The target, a heme-binding protein from an unclassified Mycobacterium, had this sequence: MMAGAVVLGGGAAAAQPPAPPPPAPPNCSPADWAGVRAGVAAAVSAYLYTHPPVNDFFATLKGQSREEMRPQVQQYMDANPQVRSELEAIRKPATDFLDRCR

The starting design, a 77-residue minibinder, had this one: QNMEQIIFAFGIAFMPPKDAEDFEQIVEEMEEAEATGKKAKSKKSKVSKSKRRKLISNAAFYLEDVQEYKAAARAAQ

Structure prediction before any mutation:
Amino acid sequence: MMAGAVVLGGGAAAAQPPAPPPPAPPNCSPADWAGVRAGVAAAVSAYLYTHPPVNDFFATLKGQSREEMRPQVQQYMDANPQVRSELEAIRKPATDFLDRCR
Amino acid sequence: QNMEQIIFAFGIAFMPPKDAEDFEQIVEEMEEAEATGKKAKSKKSKVSKSKRRKLISNAAFYLEDVQEYKAAARAAQ
């Protein structure tokens, strides 16, 4: 259904403005940071709700020490590269923010 | 349910095992500094300055997640 001519919808396709221009250099205010963190948390929650086996894996880590968890998480992500990739993408806005605003 | 452990697991999910060990050490240093009010002594490290900076950024994110969880738990009393 979306495979038609590349012109935008609405028959004439032109009414909708393009995506906002690229933002000015990233703002590093406390409000910006709080917004980035909230977005990451929401994305993680949505990901886990839509991927029950992943959510179940993380739940099995309850009660373990960091030293015990580390190899299990690494093994799981090595066996599930799609999960690793998605979690990395979900967290990237926060790590990018911290790199820019240090 | 212990969310701190789950939050830690998300922090290391995309790291190589060696970086995850360095990350854990940095987290412990930052936790000690917060608890004592004194800067923890830097341990000997073989990671580059650029990689160490990234690990510190991830550790700060982890610790802020833990603080938010703890604040929410206190508010729910």

The site was mostly helical. It offered nonpolar side chains, including V44, F58, M69, V73, M77 and L87, among polar and charged ones such as R37, K62, R66, R70, Q74, R84, E88, R91 and R102.

All structures and binding effects described here were inferred by computation rather than observed. Each mutant carried one or more replacements in the binder and was compared with the template, meaning the best design up to that point. The first template was the starting design, which could not be placed reliably on the target.

## Mutant 1: E64K

E64K reversed a charge in the binder's third helix, where E64 had no assignable contacts. Predicted engagement of the target persisted essentially unchanged. The placement remained uncertain, so little could be learned about this position, and the template was kept.

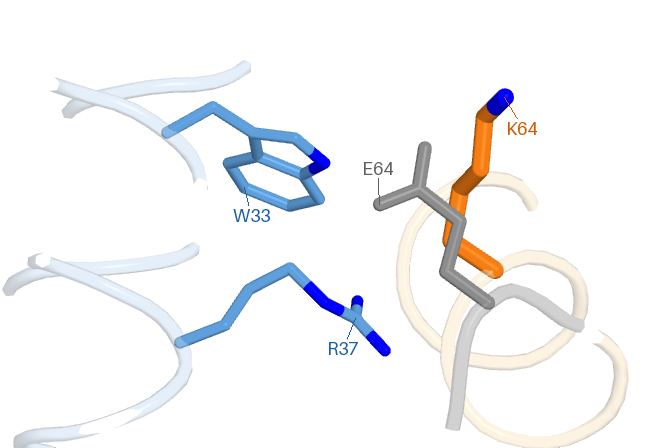
E64K near target W33 and R37, with the old side chain gray, the new one orange and target residues blue. Throughout, dashed lines are the polar contacts of just the one model drawn; a bond that most other predictions lack is treated as absent in the text.

## Mutant 2: I6T, F10M, E21L

I6T and F10M altered two nonpolar residues in the first helix, and E21L removed an acid from the second. None of the originals had known partners. This mutant was predicted to engage the target about as strongly as the template did. It too lacked a dependable binding position and was set aside.

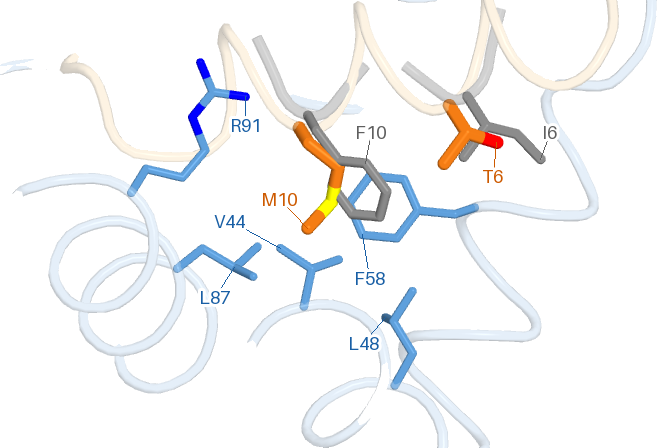
F10M and I6T with target V44, L48, F58, L87 and R91.

## Mutant 3: P17H, E31Q, N58Q

P17H and E31Q lay in the second helix and N58Q in the third, again at positions without established contacts. The computed verdict was a binder likely on par with the template. No definite interface emerged, and the starting design stayed.

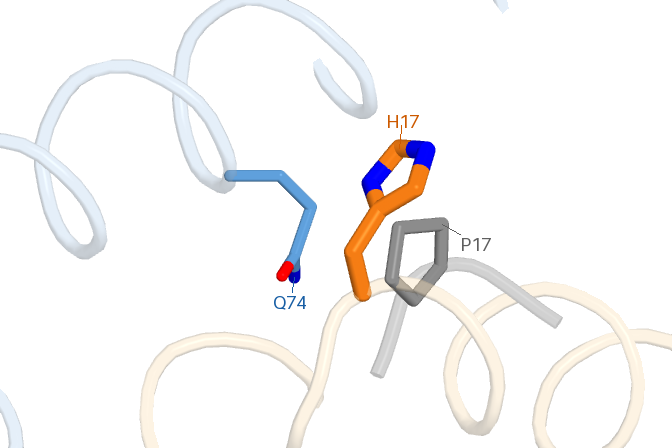
P17H beside target Q74.

## Mutant 4: A13M

A13M put a long, flexible side chain in the first helix, where A13 had no defined partner. Following this replacement, the complex showed improved predicted binding. A credible arrangement now appeared, with M13 resting against target M77 and L87. Methionine probably reached a nonpolar patch that alanine was too short to cover, anchoring the helix. This mutant became the template.

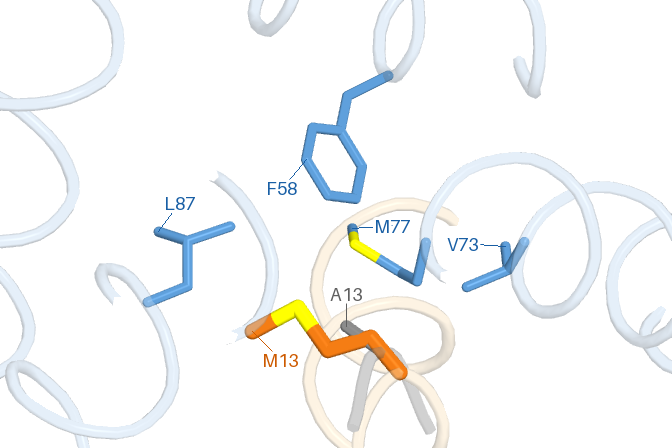
A13M with target F58, V73, M77 and L87.

## Mutant 5: G11R, E24V, F61N

G11R, E24V and F61N changed one residue in each helix. G11 had grazed target R91, while E24 had lain against target R66 and formed a salt bridge with R70. F61 had contacted target W33, R37, R91 and L98.

Modelled engagement of the target intensified. R11 sat near the like-charged target R91, V24 met target R66 and E67, and N61 only brushed target L98. Elsewhere, binder N2 gained a hydrogen bond to the target's F58 backbone, and binder F8 and F10 gained contact with target R70 and L87, respectively. Better seating of the first helix may have outweighed the losses, though no single replacement could be credited. All three were carried forward.

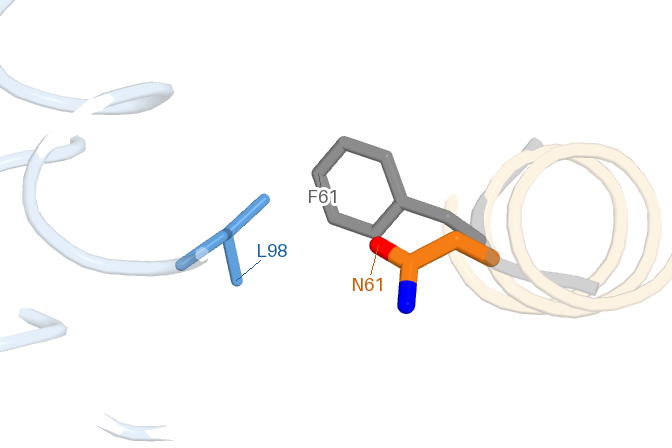
F61N near target L98, with the old binder overlaid on the new pose.

## Mutant 6: F10L

F10L shrank a first-helix residue that had touched target V44, F58, L87 and R91. The mutant was predicted to engage the target more strongly than the template did. L10 retained only V44 and L87, binder M13 lost target F58, and binder V24 gained target R70. Leucine may have fitted this nonpolar spot more comfortably than a rigid ring, letting the binder settle. F10L joined the template.

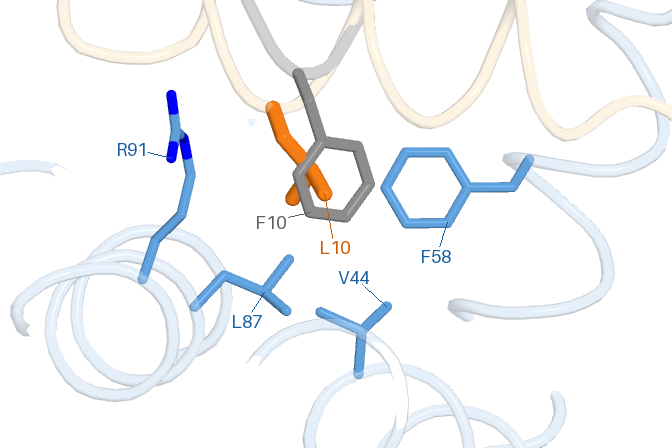
F10L with target V44, F58, L87 and R91.

## Mutant 7: E28K, E31G, E68R

E28K, E31G and E68R removed three acids. E28 and E31, in the second helix, had formed salt bridges with target R66, and E68, in the third, had formed one with target R37. The forecast was a binder likely far looser than the template. No reliable placement survived. Losing three salt bridges while bringing positive charges toward arginines was a plausible cause, although the individual effects could not be separated. None was kept.

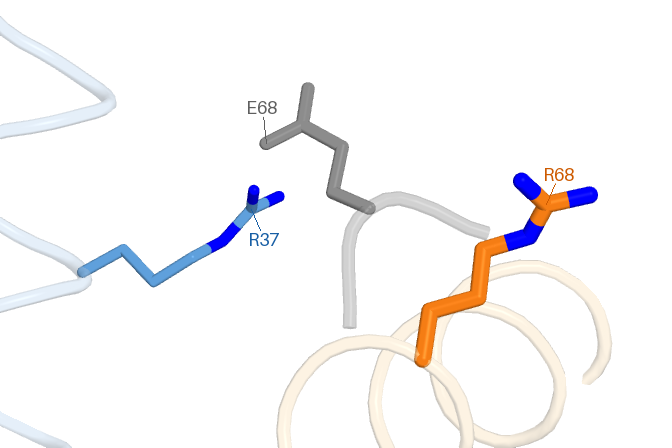
E68R near target R37, overlaid on the template's pose.

## Mutant 8: E21D

E21D shortened a second-helix acid that had lain along target R70 and formed a salt bridge with it. After this replacement, the complex showed impaired predicted binding. D21 made only slight contact with R70, and a new contact between binder N61 and target W33 did not compensate. Aspartate kept the charge but apparently lacked the reach, so E21 stayed.

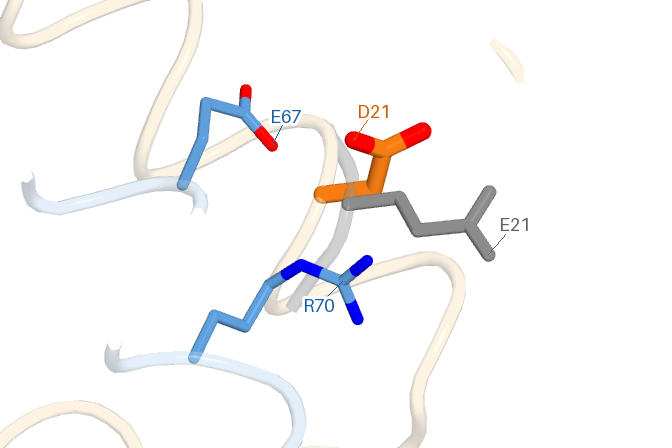
E21D with target E67 and R70.

## Mutant 9: F14G

F14G removed the side chain from a residue in the loop after the first helix, where it had leaned on target R84, L87 and E88. Computed engagement of the target intensified. G14 scarcely reached E88, but neighbouring binder M13 gained contact with that residue. The ring may have crowded this partly charged surface, or glycine may have let the loop turn more easily. This mutant became the template.

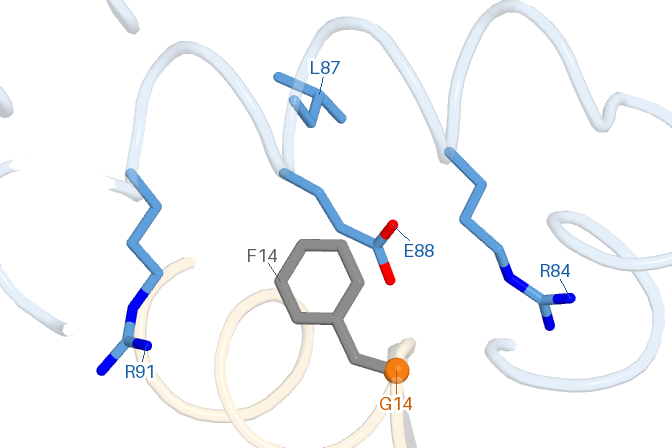
F14G with target R84, L87, E88 and R91.

## Mutant 10: A9V

A9V added two methyl groups to a first-helix residue that had nestled against target F58 and V73. The mutant was predicted to engage the target far less strongly than the template did. It could no longer be positioned with confidence. Alanine probably filled the available space already, leaving no room for a branched side chain, and it was retained.

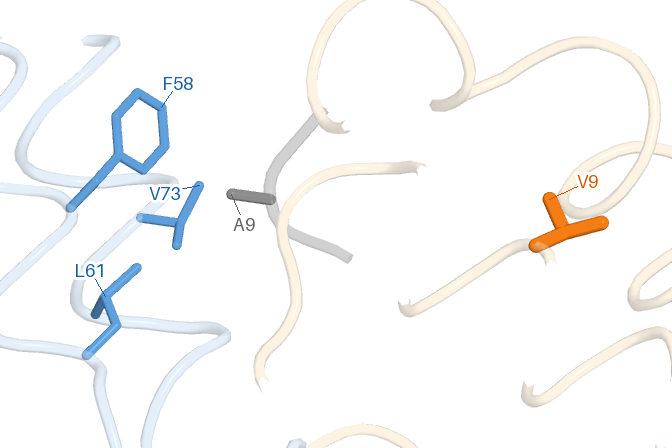
A9V with target F58, L61 and V73, overlaid on the template's pose.

## Mutant 11: P17Q, Y62F, D65I

P17Q changed a second-helix proline that had skimmed target Q74. In the third helix, Y62F altered a residue hydrogen-bonded to target R66, and D65I one salt-bridged to target R37. The prediction was a binder likely much looser than the template. Its placement became uncertain. Phenylalanine lacks the hydroxyl and isoleucine the charge suited to those arginines, though losing the proline could also have mattered. The template stood.

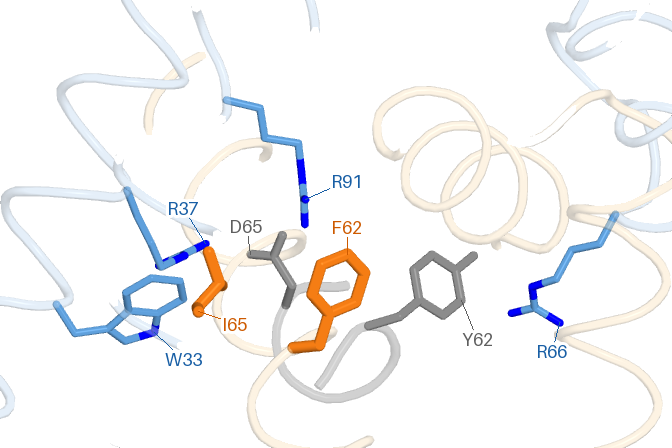
Y62F and D65I with target W33, R37, R66 and R91, overlaid on the template's pose.

## Mutant 12: P16Q

P16Q changed the loop residue just before the second helix, which had made only glancing contact with target Q74. With this replacement, the complex showed severely impaired predicted binding. No trustworthy arrangement remained. So slight a contact could not explain the result, but proline's restricted backbone may have held the loop in shape. P16 was kept.

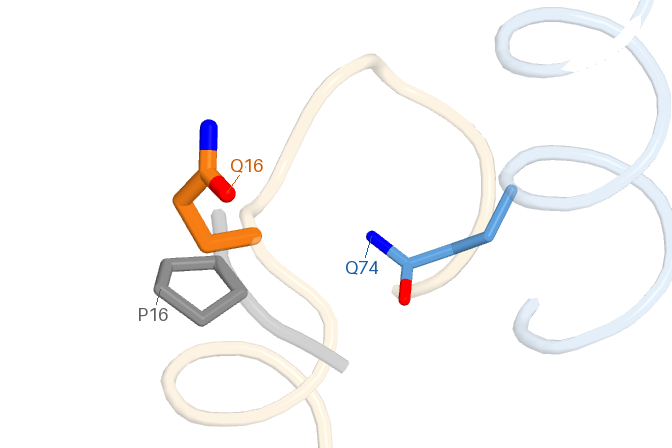
P16Q beside target Q74, overlaid on the template's pose.

## Mutant 13: A9L

A9L placed a longer side chain where alanine had met target F58 and V73. Predicted engagement of the target waned sharply. The binder shifted, and L9 touched F58 but not V73. Binder N2 lost its hold on target F58 and K62, and binder I12 lost its backbone hydrogen bond to target Q74. As with valine, extra bulk seemed to prevent close seating of the helix, so A9 stayed.

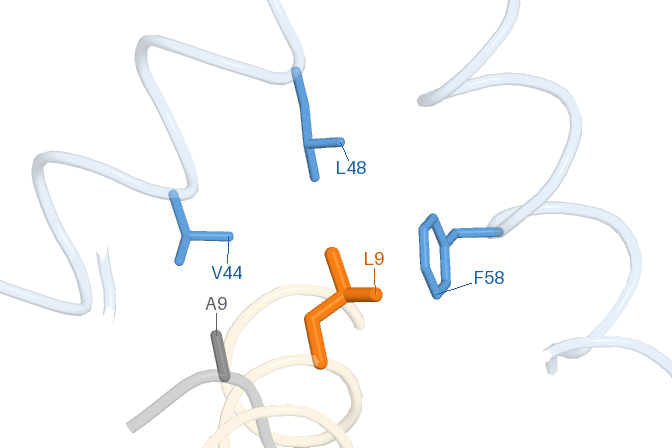
A9L with target V44, L48 and F58, with the old binder overlaid on the new pose.

## Mutant 14: R11Y, P17W, N61L

R11Y, P17W and N61L put a more hydrophobic residue in each helix. R11 had rested against target R91, P17 had grazed target Q74, and N61 had touched target L98. This mutant was expected to engage the target far less strongly than the template did. It had no dependable placement, leaving no contacts to show which replacement was responsible. All three were dropped.

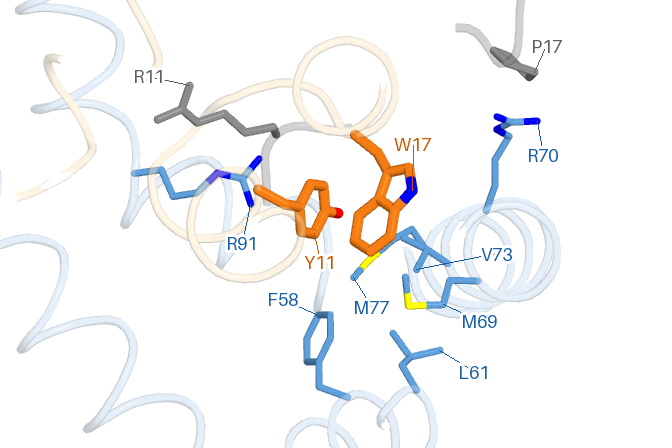
R11Y and P17W with target F58, L61, M69, R70, V73, M77 and R91.

## Mutant 15: E4M

E4M removed a first-helix acid that had only just reached target R66. The model indicated a binder likely on par with the template. M4 made no consistent contact with the target, suggesting that this position contributed little to the interface. The template was unchanged.

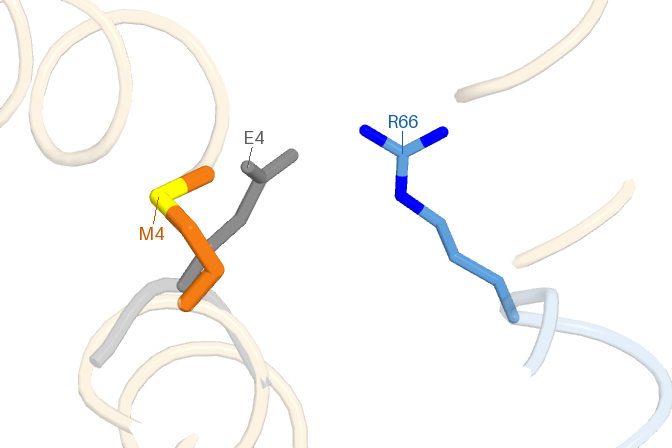
E4M near target R66.

## Mutant 16: N2K, G14L, L63I

N2K changed a residue near the binder's N terminus that had hydrogen-bonded to the target's F58 backbone and touched target K62. G14L in the loop and L63I in the third helix changed residues that had lightly brushed target E88 and R66, respectively.

Following these replacements, the complex showed impaired predicted binding. K2 hydrogen-bonded to target N55 instead and lay against F58, L14 met target R84 and E88, and I63 had no lasting contact. Binder L10 also gained target R91. Losing the backbone bond or restoring bulk at position 14 may have outweighed these additions, but neither was tested alone here. The template was retained.

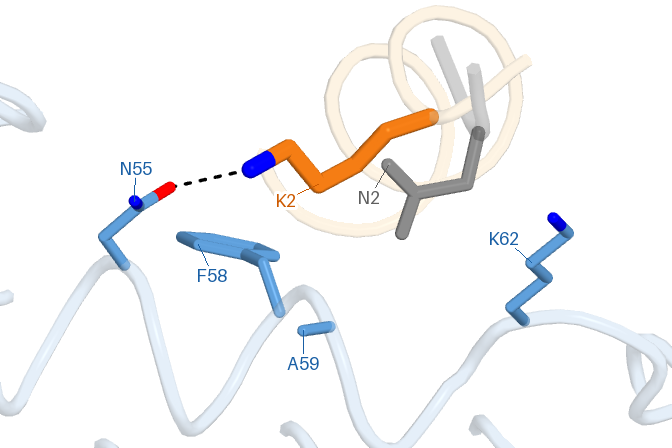
N2K with target N55, F58, A59 and K62.

## Mutant 17: R11E

R11E reversed the charge of a first-helix residue that had lain against the similarly positive target R91. Modelled engagement of the target waned markedly. The binder moved, and E11 hardly touched R91. Binder I12 lost its backbone hydrogen bond to target Q74, and binder E64 lost its salt bridge with target R102. Simple charge pairing would have suggested the opposite result, so arginine's long side chain may have mattered more than its charge. R11 stayed.

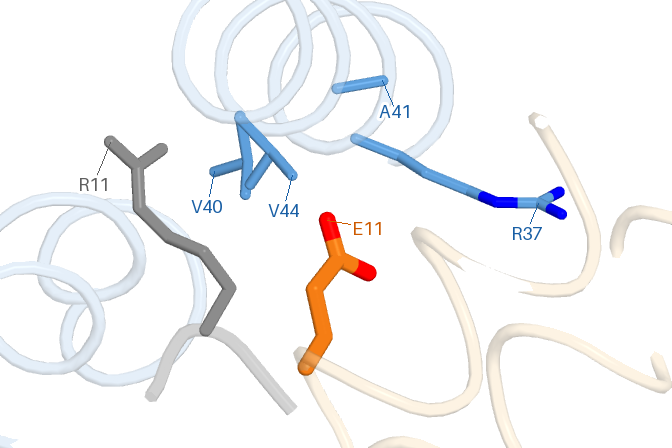
R11E with target R37, V40, A41 and V44, with the old binder overlaid on the new pose.

## Mutant 18: Q1Y, F8E, V24Y

Q1Y changed the terminal residue, which had skimmed target K62. F8E changed a first-helix ring lying against target R66, M69 and R70, and V24Y enlarged a second-helix residue touching the same two arginines. The mutant was predicted to engage the target much less strongly than the template did. Its binding position became undefined. Losing the ring's broad contact or crowding position 24 could each have been responsible. None was adopted.

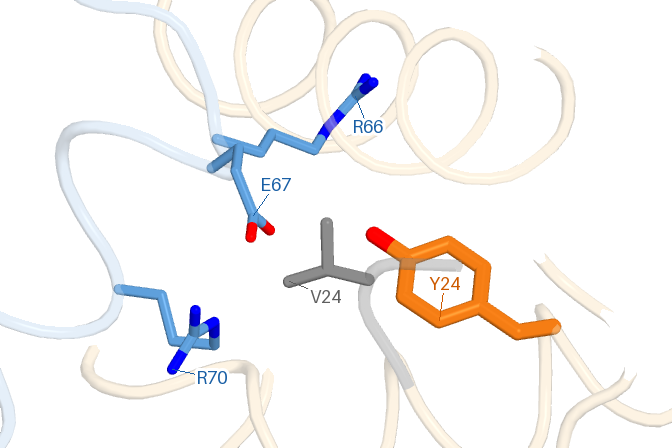
V24Y with target R66, E67 and R70, overlaid on the template's pose.

## Mutant 19: P16L

P16L put a nonpolar side chain in the loop where proline had grazed target Q74. The computed result was a binder likely far looser than the template. L16 still grazed Q74, but the binder shifted and its N2 lost target F58 and K62. Since polar glutamine had fared similarly, proline's effect on the backbone seemed the likeliest explanation. P16 was kept.

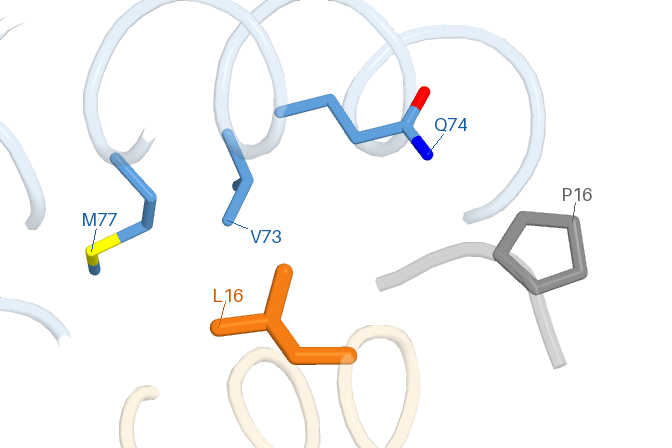
P16L with target V73, Q74 and M77, with the old binder overlaid on the new pose.

## What the target wanted

The best design overall was mutant 9, which carried F10L, G11R, A13M, F14G, E24V and F61N. It had a confidently modelled interface and was predicted to bind far better than the starting design.

Its sequence was: QNMEQIIFALRIMGMPPKDAEDFVQIVEEMEEAEATGKKAKSKKSKVSKSKRRKLISNAANYLEDVQEYKAAARAAQ

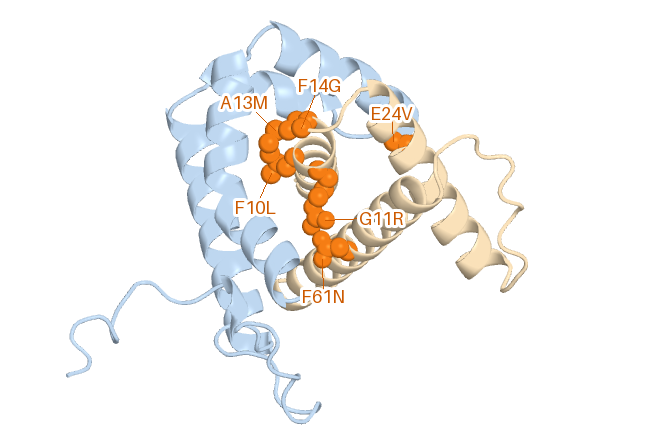
The final complex, with the target pale blue, the binder pale orange and side chains differing from the start as orange spheres.

The predictions favored a closely fitted first helix on the target's nonpolar patch. Binder M13 reached target M77 and L87, L10 suited the spot beside L87 better than phenylalanine, and A9 needed to stay small against F58 and V73. Binder F8 and I12 added nonpolar contact around target R70, while hydrogen bonds from binder N2 to target F58 and from the I12 and M15 backbones to target Q74 completed the seating. In the loop, glycine was favored at position 14 and proline at 16.

Around this core, the predictions favored acidic and hydrogen-bonding partners for the target's arginines. Binder E21 paired with R70, E28, E31 and Y62 with R66, D65 and E68 with R37, and E64 with R102. Of these, only E21 was tested alone in a defined complex. Position 11 was the exception, preferring arginine to glutamate even beside target R91.

The changes to avoid, on these predictions, were enlarging A9, restoring the rings at 10 or 14, replacing P16, shortening E21, making position 11 acidic, and removing several of the arginines' partners at once.